# Stepwise changes to a minibinder against 6,7-dimethyl-8-ribityllumazine synthase

The target is 6,7-dimethyl-8-ribityllumazine synthase.

Target sequence: MATERIGIVATRFHPEIMDPMLEEALAKAKELGVTVTKVCRVPGSFDLPLLAQQLLRREDVDGVVTLGALVTGETDHDQLIAYAAAEALTRLSLEYKKPVTLGITGPQQTYEQAVARIPRAGEIVESCVHMIRELRDL

Starting binder: SDSEPFEPDSLEDWDLIVDGRQLFKNILLKKIAENGVEEAPEEAARRLLSVREVFEALKRKFPGVPDSKLRRLARFIFRRFVGPGADDDQ

In silico complex, binder last:
């Protein structure tokens, strides 16, 4: 079993997209042999930073995977949410000196495009694990 | 023109922002870890990283995207992180 330990924060909104995205992430973690210490669910992408911070504080979490989806036509605020969440997650990663992967898809995607992007969750987990390994090898 | 702001107008442009921001973060995270940085991340970015460095990394990651677009993207990512008082000479 690999020694990397990750936390995952996934939104609930759009469960037909987000539940399979979480399943893809968990399947990739299992494939890589890494421990998923904690899974947190939050209502939407604007809520991701608060729970990511809680996971980053844990000594048994080496990196955090965040998952969300922003679909066109839901609100005029989806671009604002994308900018705000990505900026907050970036700052948290750098503050805690642990990888935080930006697994929010969209904005400006249709529902069908969001479904097509479900497999990116696996790539996001791989990226997180890769960065944990790179930081350890410094 | 590479002097224009980067304004996303498609899903592909948003993909570039997300992937580019992730690349920026990963580069800076490694530099912070390597240098034992204690200042705020914005200050570390100004000291340890440049728009040109971000552009060169984007170019390696996205070889099919025009250079002028990647320069605008690099500037957009860097300025959004460092703040409105940031000037980059390159």
């Amino acid at each position: 079993m690999a020694t990397e330990r990750i936390g995952i924060v996934a939104t609930r909104f759009h469960p037909e997209i987000m539940d399979p995205m979480l399943e893809e992430a968990l399947a990739k973690a299992k494939e890589l042999g890494v421990t998923v210490t904690k899974v947190c669910r939050v209502p939407g992408s604007f809520d991701l930073p608060l729970l990511a911070q809680q996971l980053l504080r844990r000594e048994d979490v080496d990196g955090v995977v965040t998952l969300g989806a922003l679909v066109t036509g839901e609100t005029d605020h989806d671009q604002l949410i994308a900018y705000a969440a990505a900026e907050a997650l970036t700052r948290l990663s750098l503050e805690y000196k642990k990888p935080v992967t930006l697994g929010i898809t969209g904005p400006q995607q249709t529902y069908e495009q969001a479904v097509a992007r479900i497999p990116r969750a696996g790539e996001i987990v791989e990226s997180c694990v890769h960065m944990i390994r790179e930081l350890r090898d410094l | 023109s590479d002097s224009e702001p980067f304004e996303p107008d498609s899903l592909e442009d948003w993909d570039l922002i997300v992937d580019g921001r992730q690349l920026f973060k990963n580069i800076l995270l490694k530099k912070i870890a390597e240098n034992g940085v204690e200042e705020a991340p914005e200050e570390a970015a100004r000291r340890l990283l440049s728009v040109r460095e971000v552009f060169e990394a984007l170019k390696r990651k996205f070889p099919g995207v025009p250079d002028s677009k990647l320069r605008r993207l690099a500037r957009f990512i860097f300025r959004r992180f460092v703040g409105p008082g940031a000037d980059d000479d390159q």

Every structure and binding outcome here is a computational estimate, and none has been measured.

## Step 1: P8Q

Would P8Q hurt how the binder sticks to the target?

Prediction: Yes, badly, so the starting design stays. The binder's Pro8 lies in a loop and only grazes the target's Tyr83 and Gln108. With glutamine, no reliable complex is modelled. Such faint contacts hardly explain the loss, but proline's rigid ring may hold the loop in shape.

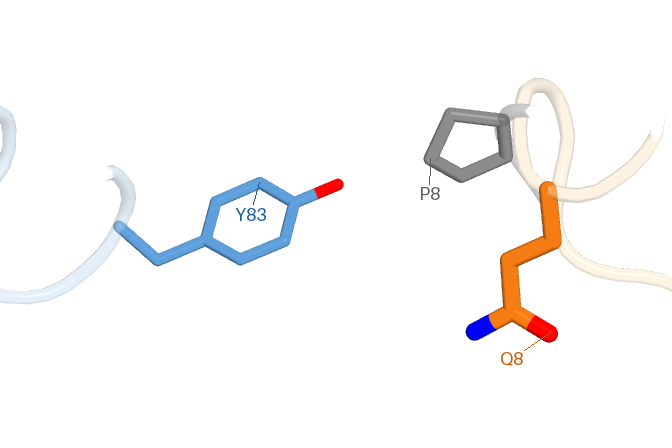
P8Q beside the target's Tyr83, with the old side chain gray, the new one orange and target residues blue. Throughout, dashed lines are the polar contacts of just the one model drawn; the text goes by what most predictions agree on, which may be fewer bonds.

## Step 2: L11F/E42D

Is it true that L11F/E42D would leave binding unaffected?

Prediction: No, binding would drop sharply, and both changes are discarded. In the binder's first helix, Leu11 rests against the target's Gln108, Gln109, Gln113 and Arg117. In its second, Glu42 forms a salt bridge with the target's Arg91. With a bulkier ring and a shorter acid, the binder finds no convincing placement. This step cannot separate their effects.

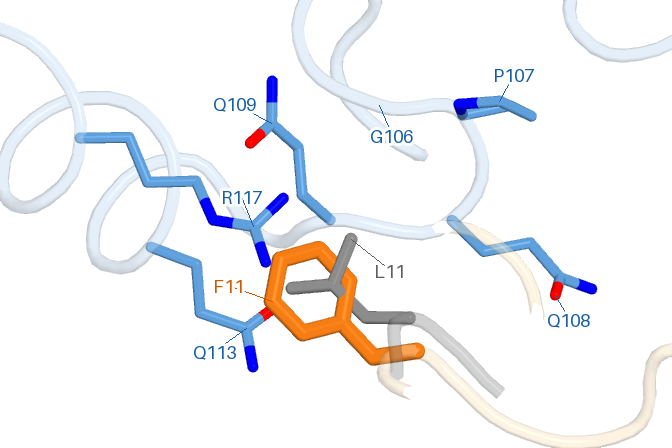
L11F near the target's Gln108, Gln109, Gln113 and Arg117.

## Step 3: N26V

Does N26V make this a weaker binder?

Prediction: Yes, far weaker, and asparagine stays. Asn26, in the binder's first helix, lies against the target's Met131. Valine might seem a natural partner for methionine, yet the bound arrangement becomes uncertain. Its branching close to the backbone may fit poorly here.

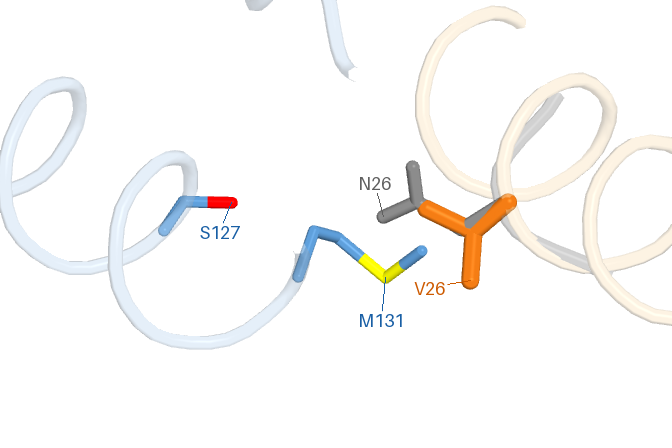
N26V with the target's Ser127 and Met131.

## Step 4: I32V

Would I32V loosen the binder's hold?

Prediction: Yes, it is expected to hurt, so it is dropped. Ile32, in the binder's first helix, meets the target's Leu94 and Lys97. Valine, a carbon shorter, scarcely reaches either, suggesting that this patch needs the longer hydrophobic side chain. The binder also loses Trp14's contact with the target's Ala82 and Phe81's backbone hydrogen bond to the target's Arg91.

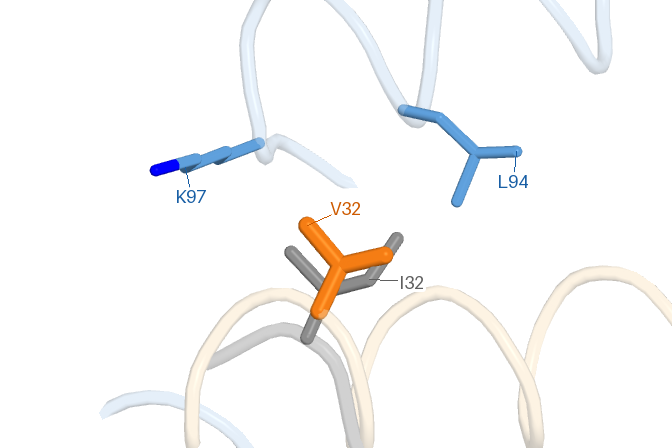
I32V with the target's Leu94 and Lys97.

## Step 5: L11F

Would L11F alone leave binding as it is?

Prediction: No, binding would fall steeply, and the starting design stands. Leucine's fit against the target's glutamines and Arg117 again gives way to an unreliable complex. Phenylalanine is thus enough to cause a loss like that in step 2, perhaps because its ring is too bulky. The effect of E42D remains unknown.

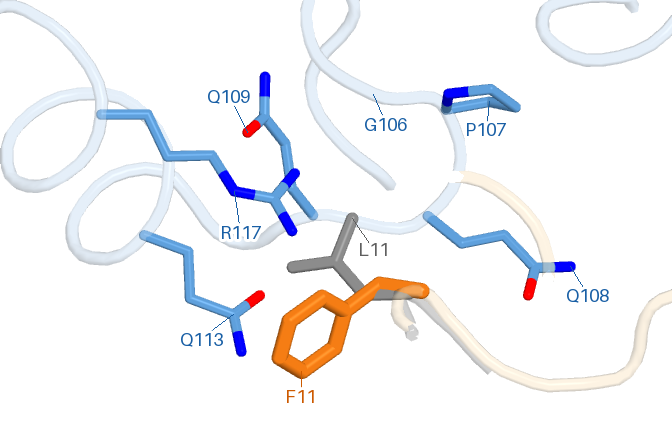
L11F beside the target's Gly106 to Gln109, Gln113 and Arg117.

## Step 6: Q22N

Does Q22N weaken the binder?

Prediction: No, it strengthens it, giving the best design so far. Gln22, in the binder's first helix, touches Thr101 and Leu102 on a target strand and hydrogen-bonds to Leu102's backbone. Asparagine gives up Thr101 but keeps the bond and the contact with Leu102. A shorter amide may make that bond with less flexibility to lose. The gain comes although the binder's Asp15 loses its salt bridge to the target's Arg120.

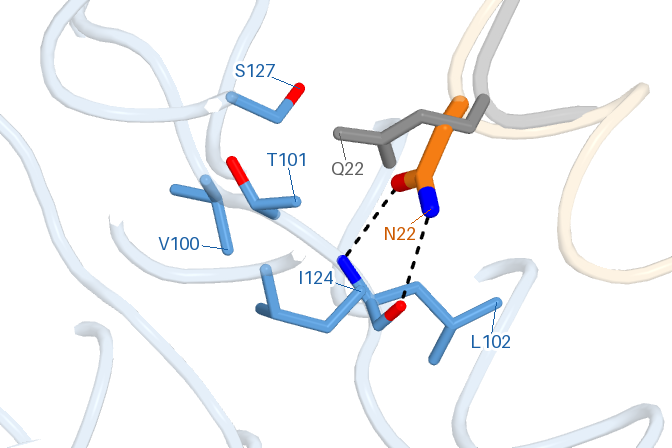
Q22N near the target's Val100, Thr101 and Leu102.

## Step 7: D9N

Would D9N hurt the binding of the Q22N design?

Prediction: No, likely no real effect, and the change is not kept. The binder's loop residue Asp9 only brushes the target's Gln108, as does asparagine. The negative charge seems to contribute little.

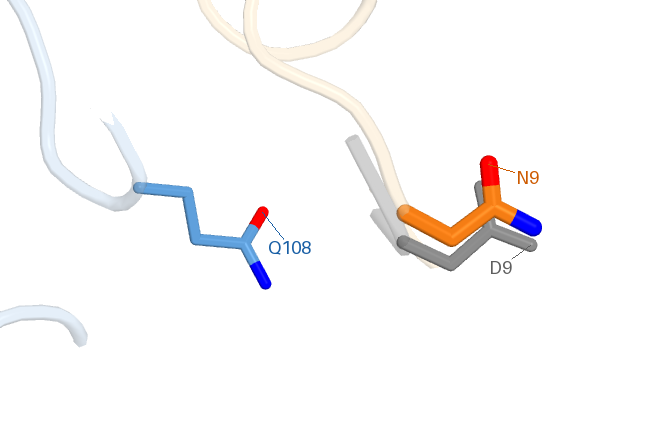
D9N beside the target's Gln108.

## Step 8: F76L

Is it true that F76L would make no difference to binding?

Prediction: Yes, essentially none, so Phe76 remains. From the binder's fourth helix, either side chain leans on the target's Tyr83, suggesting that hydrophobic contact suffices without an aromatic ring. The binder's Ile17 and Arg21 gain contacts with the target's Tyr83 and Ala86 respectively, to no net benefit.

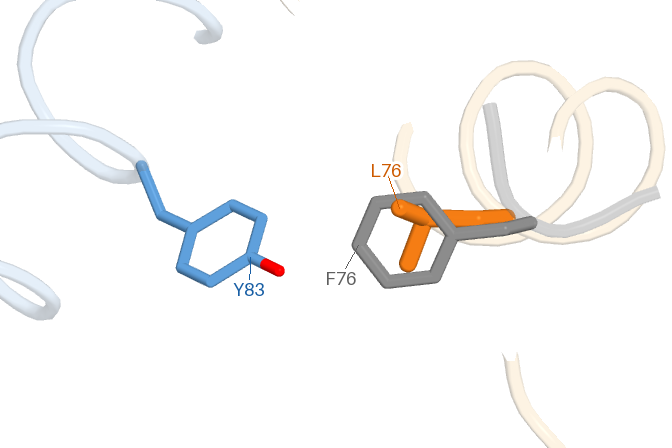
F76L against the target's Tyr83.

## Step 9: L29V/E34H

Does L29V/E34H make the binder weaker?

Prediction: Yes, much weaker, and neither change is kept. In the binder's first helix, Leu29 nestles among the target's Leu94, Lys97, Pro99, Met131 and Leu135, while Glu34 touches the target's Leu138. The variant has no dependable bound structure. Valine may underfill that largely hydrophobic hollow, but histidine could also be responsible.

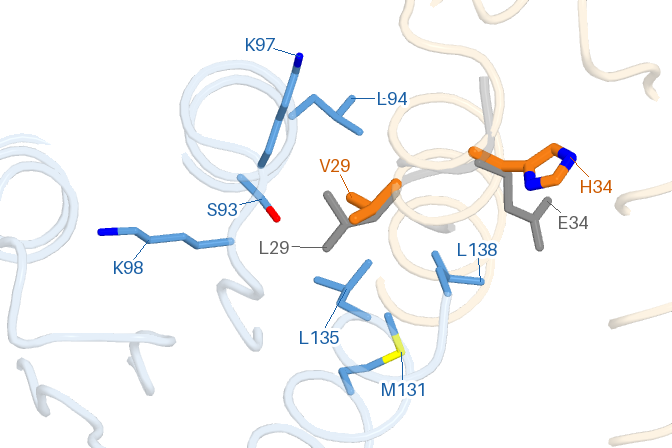
L29V/E34H near the target's Leu94, Lys97, Met131, Leu135 and Leu138.

## Step 10: L11I

Would L11I harm the binder's grip?

Prediction: No, it should help, and it joins Q22N in the best design so far. Isoleucine keeps leucine's contacts with the target's Gln109 and Arg117 and trades Gln108 and Gln113 for Gly106. The binder's Arg21 also picks up the target's Ala86. Since isoleucine and leucine are the same size, shape probably matters here, with compact branching suiting a loop that phenylalanine did not.

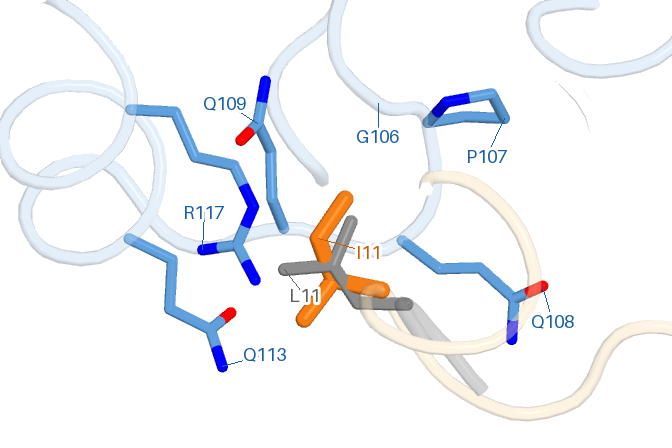
L11I beside the target's Gly106 to Gln109, Gln113 and Arg117.

## Step 11: E12S

Would binding be unaffected by E12S?

Prediction: No, it would drop, so glutamate stays. Glu12, in the binder's first helix, lightly touches the target's Arg117, whereas serine makes no lasting contact. Lost reach or lost charge could matter, as could serine's weaker tendency to form a helix.

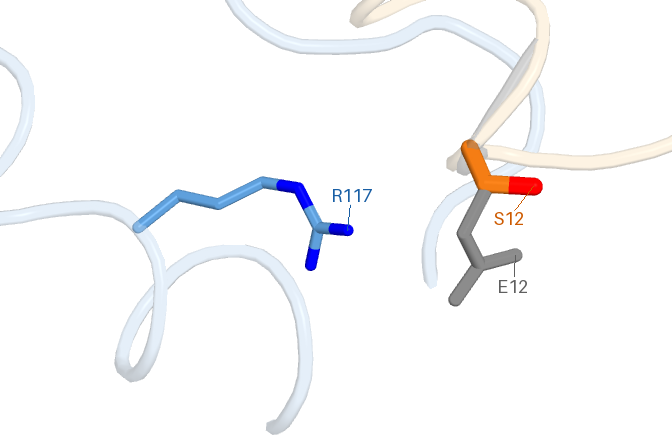
E12S near the target's Arg117.

## Step 12: D9N

Does D9N weaken the binder now that it carries Ile11?

Prediction: No, binding is about the same, and Asp9 is again retained. Both side chains just skim the target's Gln108. The binder's Arg21 loses contact with the target's Ala86 at no evident cost.

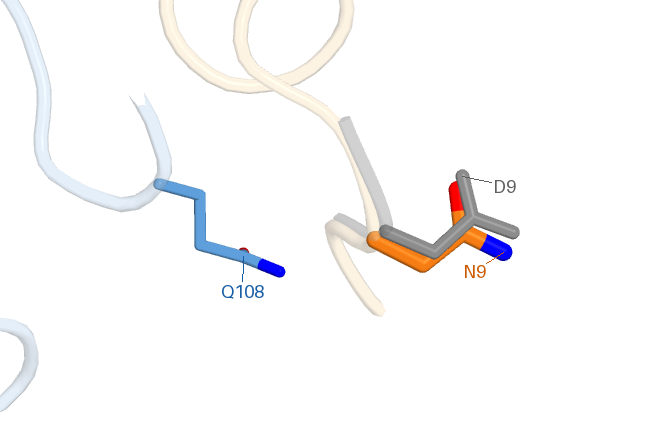
D9N with the target's Gln108.

## Step 13: S10H/I17L

Would S10H/I17L hurt binding?

Prediction: No, it should improve it, and both enter the best design so far. Before and after, binder position 10, in a loop, only grazes the target's Gln108, and position 17, in the first helix, only grazes the target's Tyr83. The gains lie elsewhere: the binder's Asp9 backbone hydrogen-bonds to Gln108, and its Arg21 and Glu42 settle against the target's Glu87 and Arg91 respectively. The binder may seat itself better, but neither change can be credited alone.

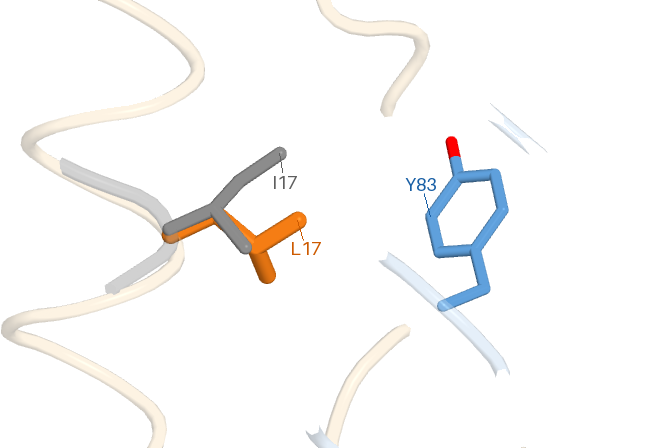
I17L beside the target's Tyr83.

## Step 14: R80L

Is it true that R80L would leave binding untouched?

Prediction: No, binding would decline, so arginine is retained. Arg80, in the binder's fourth helix, forms a salt bridge with the target's Glu87. Leucine still touches Glu87 but cannot pair with its charge. The binder's Arg21 also abandons its own bridge to Glu87 and its contact with the target's Ala86, hydrogen-bonding instead to the target's Thr90 and Leu89 backbone. Leaving the acid without these partners probably explains the loss.

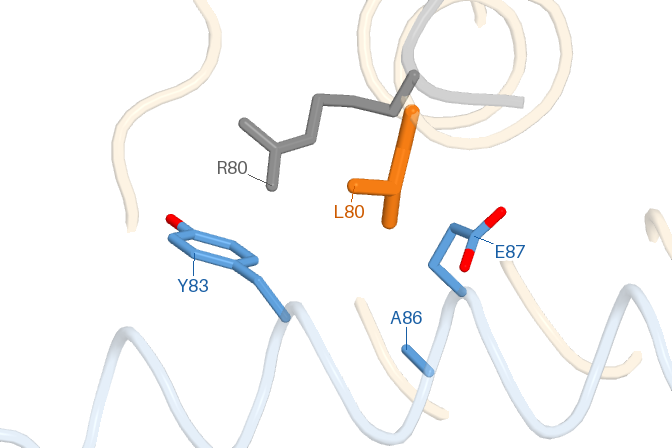
R80L with the target's Tyr83, Ala86 and Glu87.

## Step 15: K25Y/P41Y

Does K25Y/P41Y make for a weaker binder?

Prediction: Yes, far weaker, and the pair is set aside. Lys25, in the binder's first helix, runs along the target's Thr90, Ser93 and Val100 and hydrogen-bonds to Val100's backbone. Tyrosine keeps only Thr90, to which it hydrogen-bonds. In the second helix, Tyr41 preserves Pro41's contact with the target's Leu94 and adds a bond to its backbone. Meanwhile, the binder's Arg21 loses its bridge to Glu87, and its Phe24 leaves Thr90. Either ring may disturb the fit more than the new bonds repay.

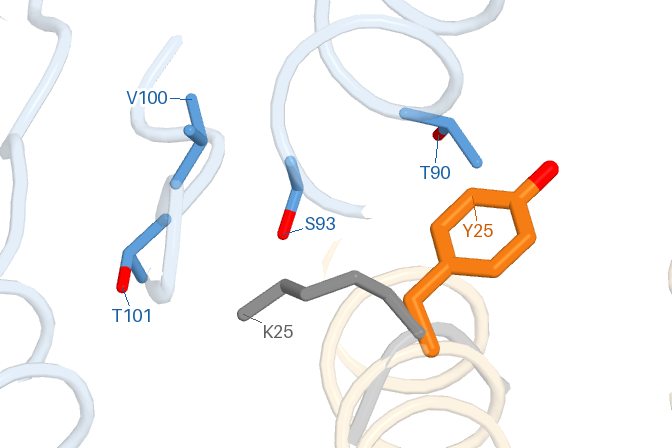
K25Y near the target's Thr90, Ser93, Val100 and Thr101.

## Step 16: I11Y/R80N

Would I11Y/R80N hurt the binder's attachment?

Prediction: Yes, severely, so neither is carried forward. The binder's Tyr11 keeps the target's Gln109 and Arg117, swaps Gly106 for Gln113, and makes a backbone-to-backbone hydrogen bond with Gln108. Its Asn80 hardly reaches the target's Glu87 or Arg91. The binder's Arg21 also loses its bridge to Glu87, and its Asp9 loses the bond to Gln108, though its Asp15 regains the target's Arg120. Earlier steps cast suspicion on both an aromatic at 11 and an uncharged residue at 80.

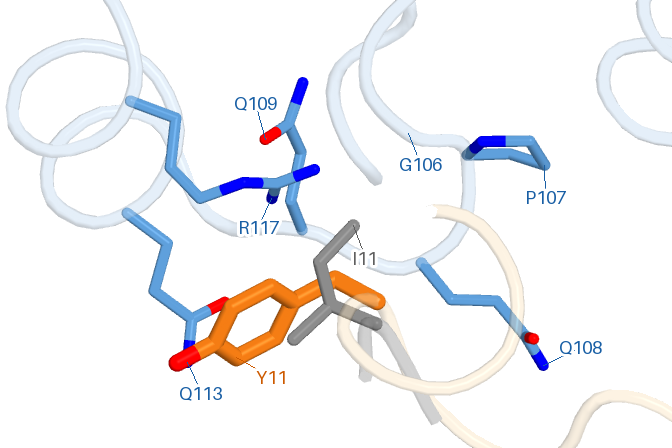
I11Y beside the target's Gly106 to Gln109, Gln113 and Arg117.

## Step 17: E12K

Would E12K leave binding where it is?

Prediction: Yes, essentially unaffected, and Glu12 stays. The binder's Glu12 now forms a salt bridge with the target's Arg117, which lysine merely brushes. Since reversing the charge is tolerated, serine's penalty more likely reflects its shortness or poor helix preference than a need for an acid.

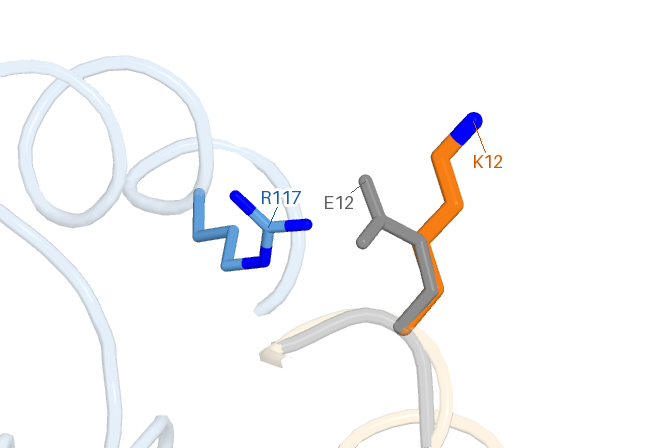
E12K near the target's Arg117.

## The best design overall

The design from step 13 carries S10H/L11I/I17L/Q22N. It is predicted to bind far better than the start, with a confidently modelled interface.

Final binder: SDSEPFEPDHIEDWDLLVDGRNLFKNILLKKIAENGVEEAPEEAARRLLSVREVFEALKRKFPGVPDSKLRRLARFIFRRFVGPGADDDQ

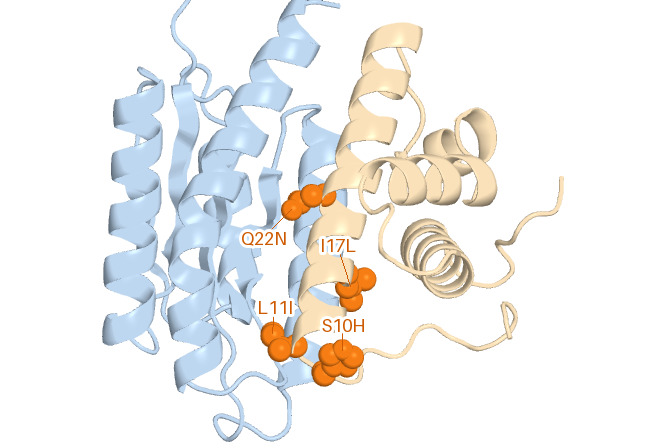
The final complex, with the target pale blue, the binder pale orange and the side chains that differ from the start as orange spheres.

## What this target wants

The predictions favor a binder whose first helix carries most of the interface. At one end, they favor a compact aliphatic residue at binder position 11, with isoleucine the best tried, against the target's Gly106, Gln109 and Arg117. Nearby, the binder's Trp14, never varied, spans the target's Gln79, Ala82, Tyr83 and the loop around Gln108.

In the middle, the favored side chains are polar: the binder's Asn22 and Lys25 bond to the backbone of the target's Leu102 and Val100, and its Asn26 lies against the target's Met131. Farther along, the binder's Leu29 and Ile32 supply hydrophobic bulk around the target's Leu94. The target's Glu87 appears to want positive partners, provided by the binder's Arg80 and Arg21.

The predictions argue against aromatics at binder position 11, replacing Pro8 with glutamine, valine at 26 or 32, serine at 12 and removing the charge at 80. L29V/E34H and K25Y/P41Y are disfavored only as pairs. There is more freedom at 9, 12 and 76, where asparagine, lysine and leucine respectively leave predicted binding about the same.